**Variants of a nanobody against an L7Ae/L30e/S12e/Gadd45 family ribosomal protein**

The target was the L7Ae/L30e/S12e/Gadd45 family ribosomal protein from *Xylanivirga thermophila*.

Target sequence: MQTAKAKNNFFNILGICYGAGKMTTGSFAVERSIRKQKANLVIISKEASANTIKKFSNMCENRNINYIIIGDKLELGRAIGKEEQTILSIMDNNFIRLLLKEIEFLDTGVSSEWLK

Starting nanobody (VHH) sequence: QVQLQESGGGLVQAGGSLRLSCAASGRTLSLINMGWFRQAPGKEREFVATVNRLTGSTVYADFVKGRFTLSRDNAKNMVYLQMNSLKPEDTAVYYCGARQVFSGISTLEYTYYWGQGTQVTVSS

Folding the sequences together gives this model.
Amino acid sequence: MQTAKAKNNFFNILGICYGAGKMTTGSFAVERSIRKQKANLVIISKEASANTIKKFSNMCENRNINYIIIGDKLELGRAIGKEEQTILSIMDNNFIRLLLKEIEFLDTGVSSEWLK
Amino acid sequence: QVQLQESGGGLVQAGGSLRLSCAASGRTLSLINMGWFRQAPGKEREFVATVNRLTGSTVYADFVKGRFTLSRDNAKNMVYLQMNSLKPEDTAVYYCGARQVFSGISTLEYTYYWGQGTQVTVSS
């Protein structure tokens, strides 16, 4: 229902962001984007290896760059027209705001789960 | 991975004020939300207020509307709950909570972190 709509919107926005050239994908390019302080949000698949998550989360923490761990590799890949995607970064704050709004919308629907 | 420490609880007269603080340490940049919950004796833990760490958007429970204000300091990884016009019904252990999002959107899975709680007692 609203959760399914928010899921579709999140991935649709990722696809539009990729098509607009406002996204960097893949470990090497994302690492470079982080080091150059161009990344404003890093998205890591929940299926990334522990070493990959540790590497990129440490890089983000050290540079005060926000990151989230969300989605499996197939979901992230399909959103941008690829088979799989482990890691990506977003430079455009307008797209970031739209993406986080969809997550926040889901959060409104799950406030009771904080109580479990 | 993330540790939360509450402070600022205590005993206060009805109509008084308290300011609760929550310090987050560890891997805090992956957190989506931080907030406050409370649990009175014999009752279920209930939502008080939350803030989206990345957008700044806040949500308050209806029962505390207008009396409590949530604020944040992302640079210090701090969240504050200013509680005014306190009532005896506000007596509870107040918990700081934080969450990360793991998994796909349609089956949102969260890792939750909780502090040890701080007692707030409002006497009449």

Residues are numbered sequentially along each chain as shown. All structures and binding outcomes below were computed, not measured.

1. The first mutation was G35D, in CDR1. In comparison to the template, meaning the best design so far, the variant carrying G35D showed a predicted loss of affinity for the target. G35 itself had no steady contact with the target, and the variant could not be placed on the target with confidence, so no new contacts could be read. A plausible reason is that aspartate brought both bulk and negative charge to a position that had held only a glycine. The starting design remained the template.

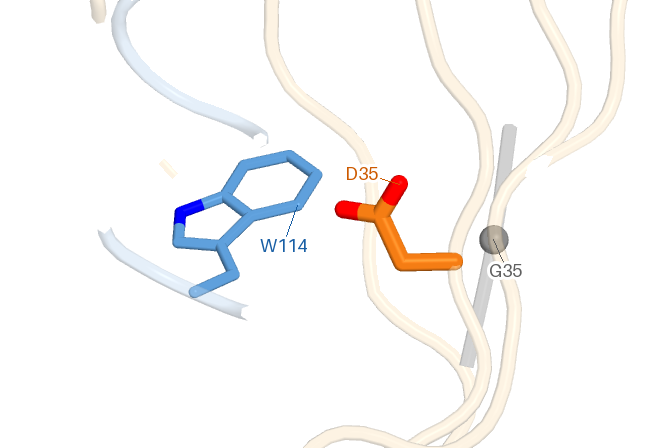
Close-up of G35D, with the old side chain in gray, the new one in orange and the target's W114 in blue. The close-ups each come from a single predicted structure, whose polar contacts are dashed; the text follows the consensus of the predictions, so the two can differ.

2. The second mutation was S30R, also in CDR1. With S30R in place, predicted target binding diminished. In the template, the small S30 side chain lay against the target's Y67. The model gave no reliable placement for the variant, so whether R30 found a partner is unknown. The likeliest explanation is size: arginine is much longer than serine and may not have fitted where serine sat close to an aromatic ring. The template was unchanged.

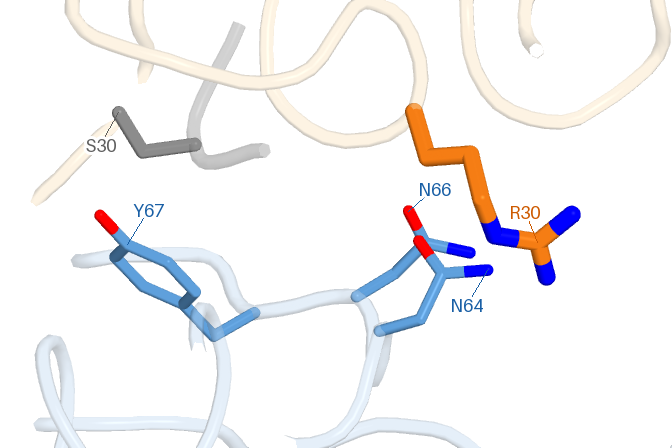
Close-up of S30R, laid onto the earlier design's pose, with target residues N64, N66 and Y67.

3. The third mutation was L54G, in CDR2. As long as L54G was included, the binder was expected to underperform the template. L54 had packed against the target's N66 and L100, whereas glycine has no side chain with which to replace those contacts. The variant's position on the target was again uncertain, but the loss of a hydrophobic side chain next to L100 probably contributed. The template was kept.

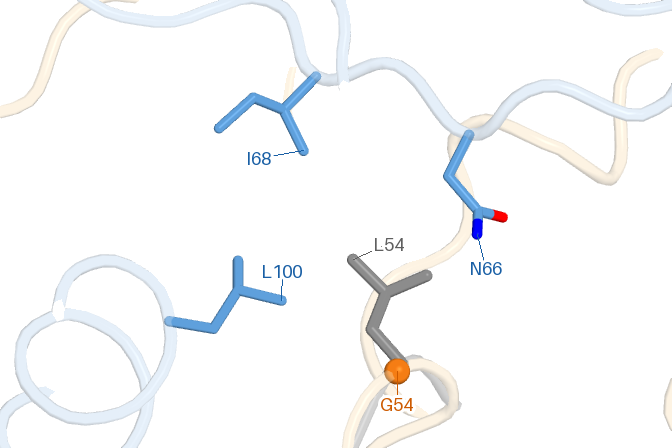
Close-up of L54G, laid onto the earlier design's pose, with target residues N66, I68 and L100.

4. The fourth mutation was N33Y, in CDR1. The N33Y variant was predicted to engage the target more strongly than the template did. N33 had packed on the target's W114. Y33 made only marginal contact with E104, D107 and W114, and the binder's R99 no longer packed on D107. The listed contacts therefore do not account for the gain, although an aromatic side chain is a reasonable match for a site containing a tryptophan. N33Y was carried forward into the new template.

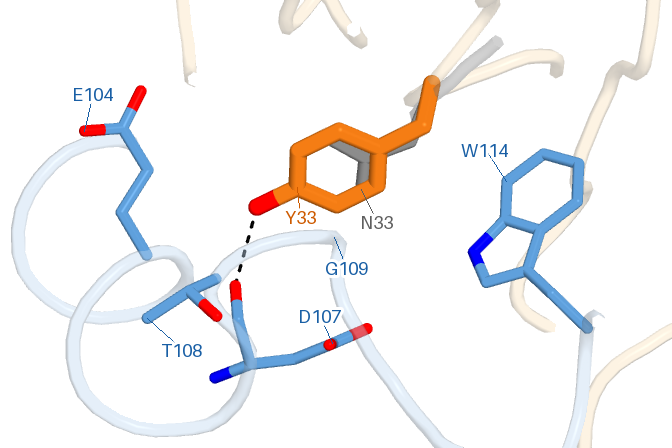
Close-up of N33Y, with target residues E104, D107, T108, G109 and W114.

5. The fifth mutation was L29N, in CDR1. In comparison to the template, the variant carrying L29N showed no clear change in predicted affinity for the target. The backbone of residue 29 kept its hydrogen bond to the target's E61, and the side chain still packed on E61, N64, I65 and Y67. N29 added hydrogen bonds to N64 and N66, and a backbone-to-backbone hydrogen bond with Y67 appeared. Elsewhere, T28 and V101 each gained a backbone hydrogen bond, to E61 and I69 respectively. The polar gains may have been offset by the loss of leucine's hydrophobic character. L29 stayed in the template.

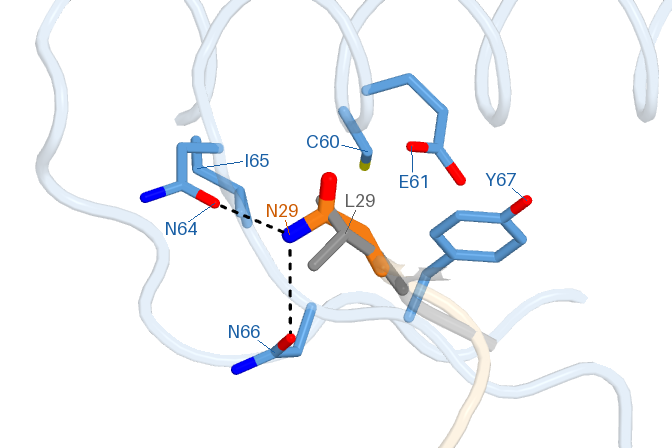
Close-up of L29N, with target residues C60, E61, N64, I65, N66 and Y67.

6. The sixth mutation was R99K, in CDR3. With R99K in place, predicted target binding was enhanced. Both side chains formed a salt bridge with the target's D107 and packed on its W114, so the main interactions at this position were preserved. The one change elsewhere was that the binder's Y33 now packed on W114. Lysine keeps the positive charge that D107 favors while being less bulky than arginine, which may have left more room for Y33. R99K joined N33Y in the template.

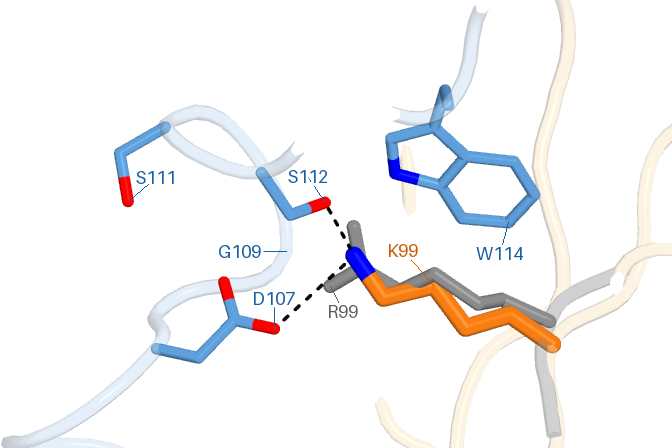
Close-up of R99K, with target residues D107, G109, S111, S112 and W114.

7. The seventh variant combined two mutations, Y33F in CDR1 and L108R in CDR3. As long as Y33F and L108R were included together, the binder was expected to fall far below the template. F33 still packed on the target's W114 and exchanged a contact with G109 for one with D107. R108 had no steady contact, whereas L108 had packed on L106 and D107. Backbone-to-backbone hydrogen bonds were also lost, from L29 to Y67 and from S103 to I69 and G71. Replacing a hydrophobic side chain with a charged one beside L106 may have been costly, but the pair was not separated, so neither mutation can be blamed alone. The template stood.

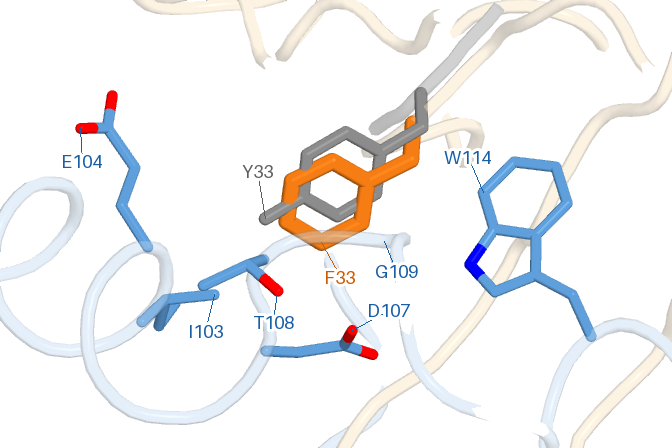
Close-up of Y33F, with target residues I103, E104, D107, T108, G109 and W114.

8. The eighth mutation was V59I, in CDR2. The V59I variant was predicted to engage the target about as strongly as the template did. V59 had packed on the target's V110, and I59 had no steady contact at all. Losing this contact without a visible penalty suggests that it contributed little. Valine was retained.

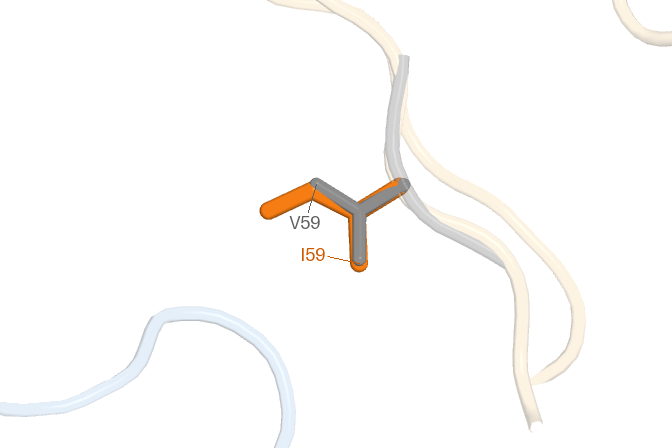
Close-up of V59I, with the old binder laid onto the new pose; no target residue is close enough to be drawn.

9. The ninth mutation was L29N again, now tested in a template that carried K99. In comparison to that template, the variant carrying L29N showed a predicted gain in affinity for the target. As before, N29 added hydrogen bonds to the target's N64 and N66 while keeping its backbone hydrogen bonds to E61 and Y67. F47 newly packed on S111, and R27 stopped packing on E61. An amide side chain suits two neighboring asparagines, but the contacts do not show why the benefit emerged here and not in the earlier test. L29N entered the template.

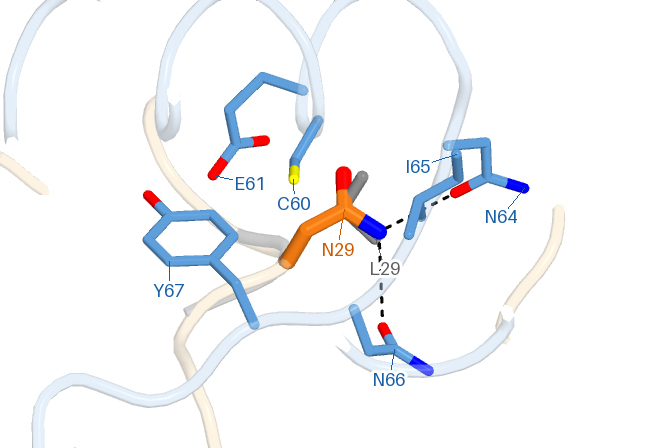
Close-up of L29N in the later template, with target residues C60, E61, N64, I65, N66 and Y67.

10. The tenth mutation was A98L, in CDR3. With A98L in place, predicted target binding was greatly diminished. Both A98 and L98 made only slight contact with the target's W114. Elsewhere, R27 regained its packing on E61 and F47 lost its contact with S111. These small shifts do not explain so large a drop. One possibility is that the larger leucine disturbed the loop itself. Alanine was kept.

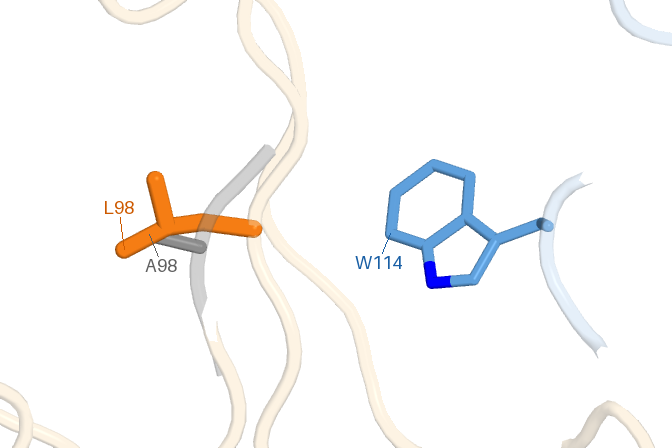
Close-up of A98L, with target residue W114.

11. The eleventh mutation was Y110F, in CDR3. As long as Y110F was included, the binder was expected to underperform the template. Y110 had formed a hydrogen bond to the target's D107 and packed on D107 and E113; F110 packed only on D107. R53 also lost its hydrogen bond to N66, despite new packing by R27 on S57 and E61 and by Y33 on E104. Phenylalanine lacks tyrosine's hydroxyl group, so the lost hydrogen bond to D107 is a likely reason. Tyrosine was kept.

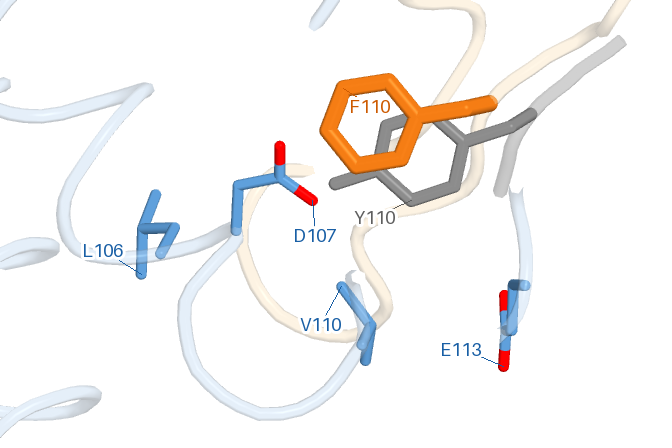
Close-up of Y110F, with target residues L106, D107, V110 and E113.

12. The twelfth mutation was Y33H, in CDR1. The Y33H variant was predicted to engage the target less strongly than the template did. Y33 had packed on the target's W114, whereas H33 instead formed a hydrogen bond to E104. I105 gained packing on L106 and L108 gained packing on I70, while F47 lost its contact with S111. The new polar contact apparently did not make up for the loss of tyrosine's larger aromatic surface against W114. Y33 remained in the template.

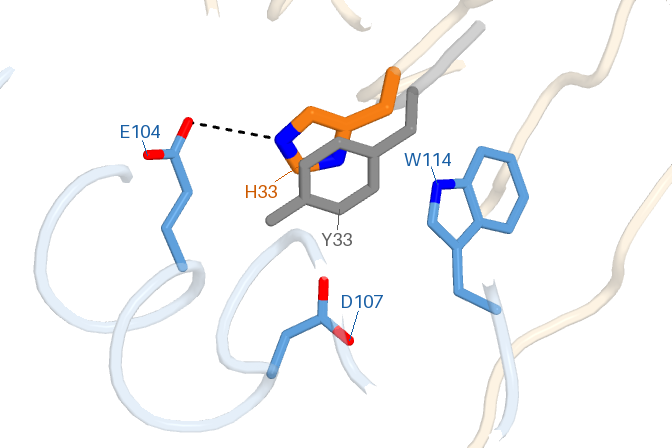
Close-up of Y33H, with target residues E104, D107 and W114.

13. The thirteenth variant combined N29Y in CDR1 with G97L in CDR3. In comparison to the template, the variant carrying N29Y and G97L showed a large predicted loss of affinity for the target. Y29 kept the backbone hydrogen bonds and the one to the target's N64, but packed on N66 instead of hydrogen bonding to it. L97 packed on W114, which G97 had only grazed. R45 lost packing on L115 and Y112 lost packing on E113, while R27 gained E61 and I105 gained L106. Added bulk at either position could have been responsible, and the test does not say which. Neither mutation was kept.

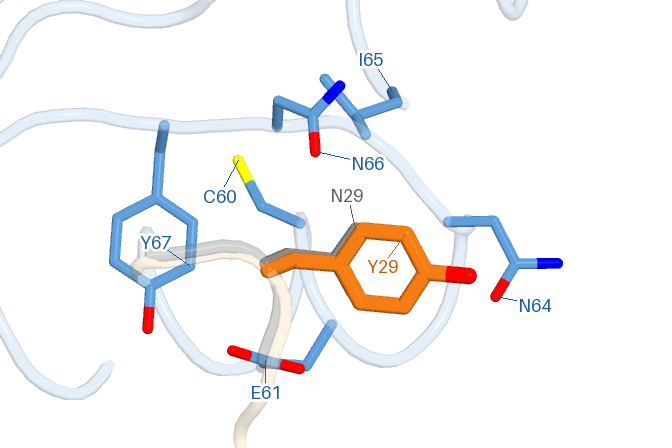
Close-up of N29Y, with target residues C60, E61, N64, I65, N66 and Y67.

14. The fourteenth variant combined I32F in CDR1 with S57T in CDR2. With I32F and S57T in place, predicted target binding was enhanced. I32 had packed on the target's I68 alone; F32 packed on I68, L100 and I103. The binder's S57 had only grazed E104, whereas T57 formed hydrogen bonds to K101 and E104. T55 also packed on E104, V101 on I68 and R27 on E61, while Y112 lost E113. A larger hydrophobic side chain suits the I68, L100 and I103 patch, but the two mutations were not tested apart. Both entered the template.

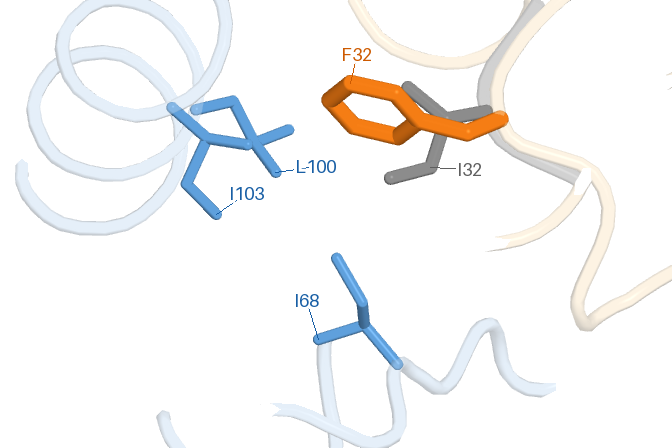
Close-up of I32F, with target residues I68, L100 and I103.

15. The fifteenth mutation was N29G, in CDR1. As long as N29G was included, the binder was expected to fall far below the template. The backbone hydrogen bonds to the target's E61 and Y67 survived, but the side-chain hydrogen bonds to N64 and N66 disappeared, as did the packing on E61, N64, I65 and Y67. F32 and V101 also lost their contacts with I68. The absence of a side chain is the probable cause, since the backbone contacts alone did not sustain predicted binding. Asparagine was kept.

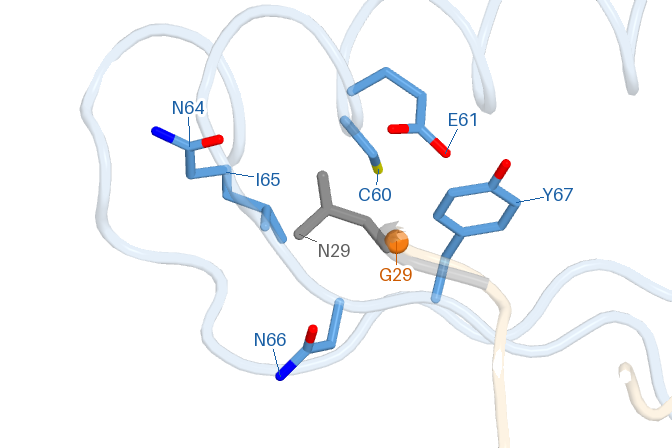
Close-up of N29G, with target residues C60, E61, N64, I65, N66 and Y67.

16. The sixteenth mutation was S103N, in CDR3. The S103N variant was predicted to engage the target far less strongly than the template did. S103 had paired through its backbone with the backbones of the target's I69 and G71. N103 lost both hydrogen bonds and only brushed K46 and I69. F32 lost I68, V101 lost I70, and Y33 shifted its hydrogen bond from the side chain of D107 to its backbone while packing on T108 and G109. The larger asparagine may have been incompatible with the close backbone pairing. Serine was kept.

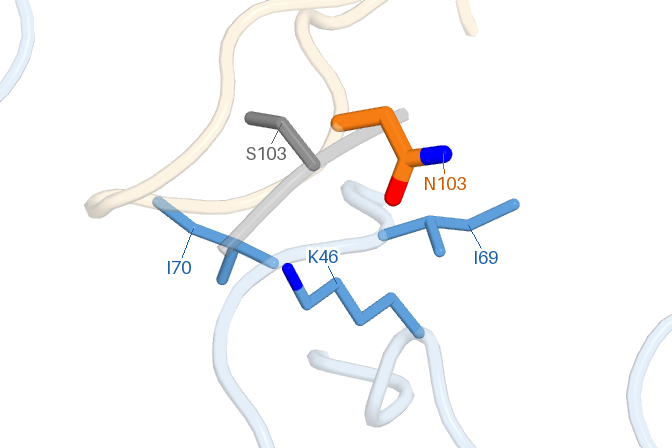
Close-up of S103N, with target residues K46, I69 and I70.

17. The seventeenth mutation was L108V, in CDR3. In comparison to the template, the variant carrying L108V showed a predicted loss of affinity for the target. V108 still packed on the target's L106 but no longer reached D107. F32 exchanged I68 for E104, V101 lost I68, and Y33 again moved its hydrogen bond to the backbone of D107 and packed on T108. Valine is shorter than leucine, which probably weakened the hydrophobic contact here. Leucine was kept.

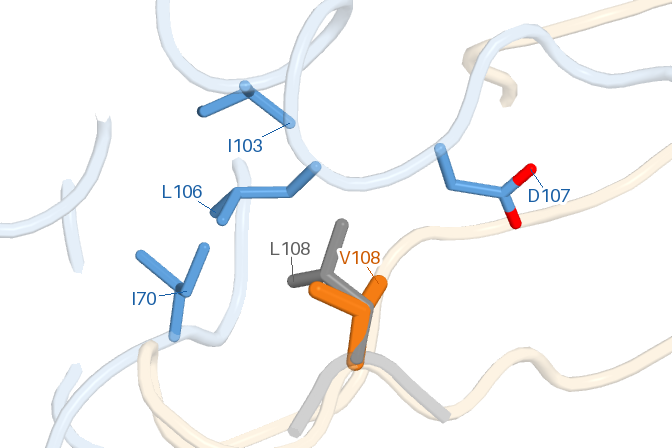
Close-up of L108V, with target residues I70, I103, L106 and D107.

The overall best design was therefore the variant from the fourteenth trial, carrying L29N, I32F, N33Y, S57T and R99K. It was predicted to bind far better than the starting design, and its modelled interface was confident.

Final nanobody sequence: QVQLQESGGGLVQAGGSLRLSCAASGRTNSLFYMGWFRQAPGKEREFVATVNRLTGTTVYADFVKGRFTLSRDNAKNMVYLQMNSLKPEDTAVYYCGAKQVFSGISTLEYTYYWGQGTQVTVSS

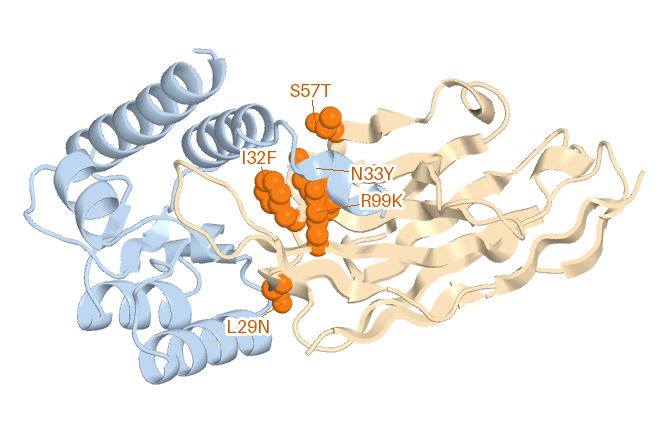
The whole final complex, with the target in pale blue, the binder in pale orange and the side chains that differ from the start shown as orange spheres.

**What this target wants from a binder**

The predictions favored a polar side chain at position 29, where asparagine hydrogen bonded to the target's N64 and N66. Glycine there was far worse, and leucine was equal in one template and worse in another. Tyrosine at 33 was favored over asparagine and histidine beside W114; phenylalanine was tested only together with L108R. Position 99 called for a positive charge facing D107, with lysine preferred to arginine, and Y110 appeared to need its hydroxyl group for the same aspartate.

Hydrophobic side chains suited L54, next to L100, and L108, next to L106, where shortening to valine was already unfavorable. Phenylalanine at 32 and threonine at 57 were favored as a pair, so their separate contributions remain unknown. S103 was best left small, in keeping with its backbone pairing to I69 and G71.

The predictions advised against added bulk at S30 and A98, and against aspartate at G35. Position 59 tolerated isoleucine and seemed to matter little. A new contact was not a reliable sign of improvement: H33 gained a hydrogen bond to E104 and still ranked below tyrosine.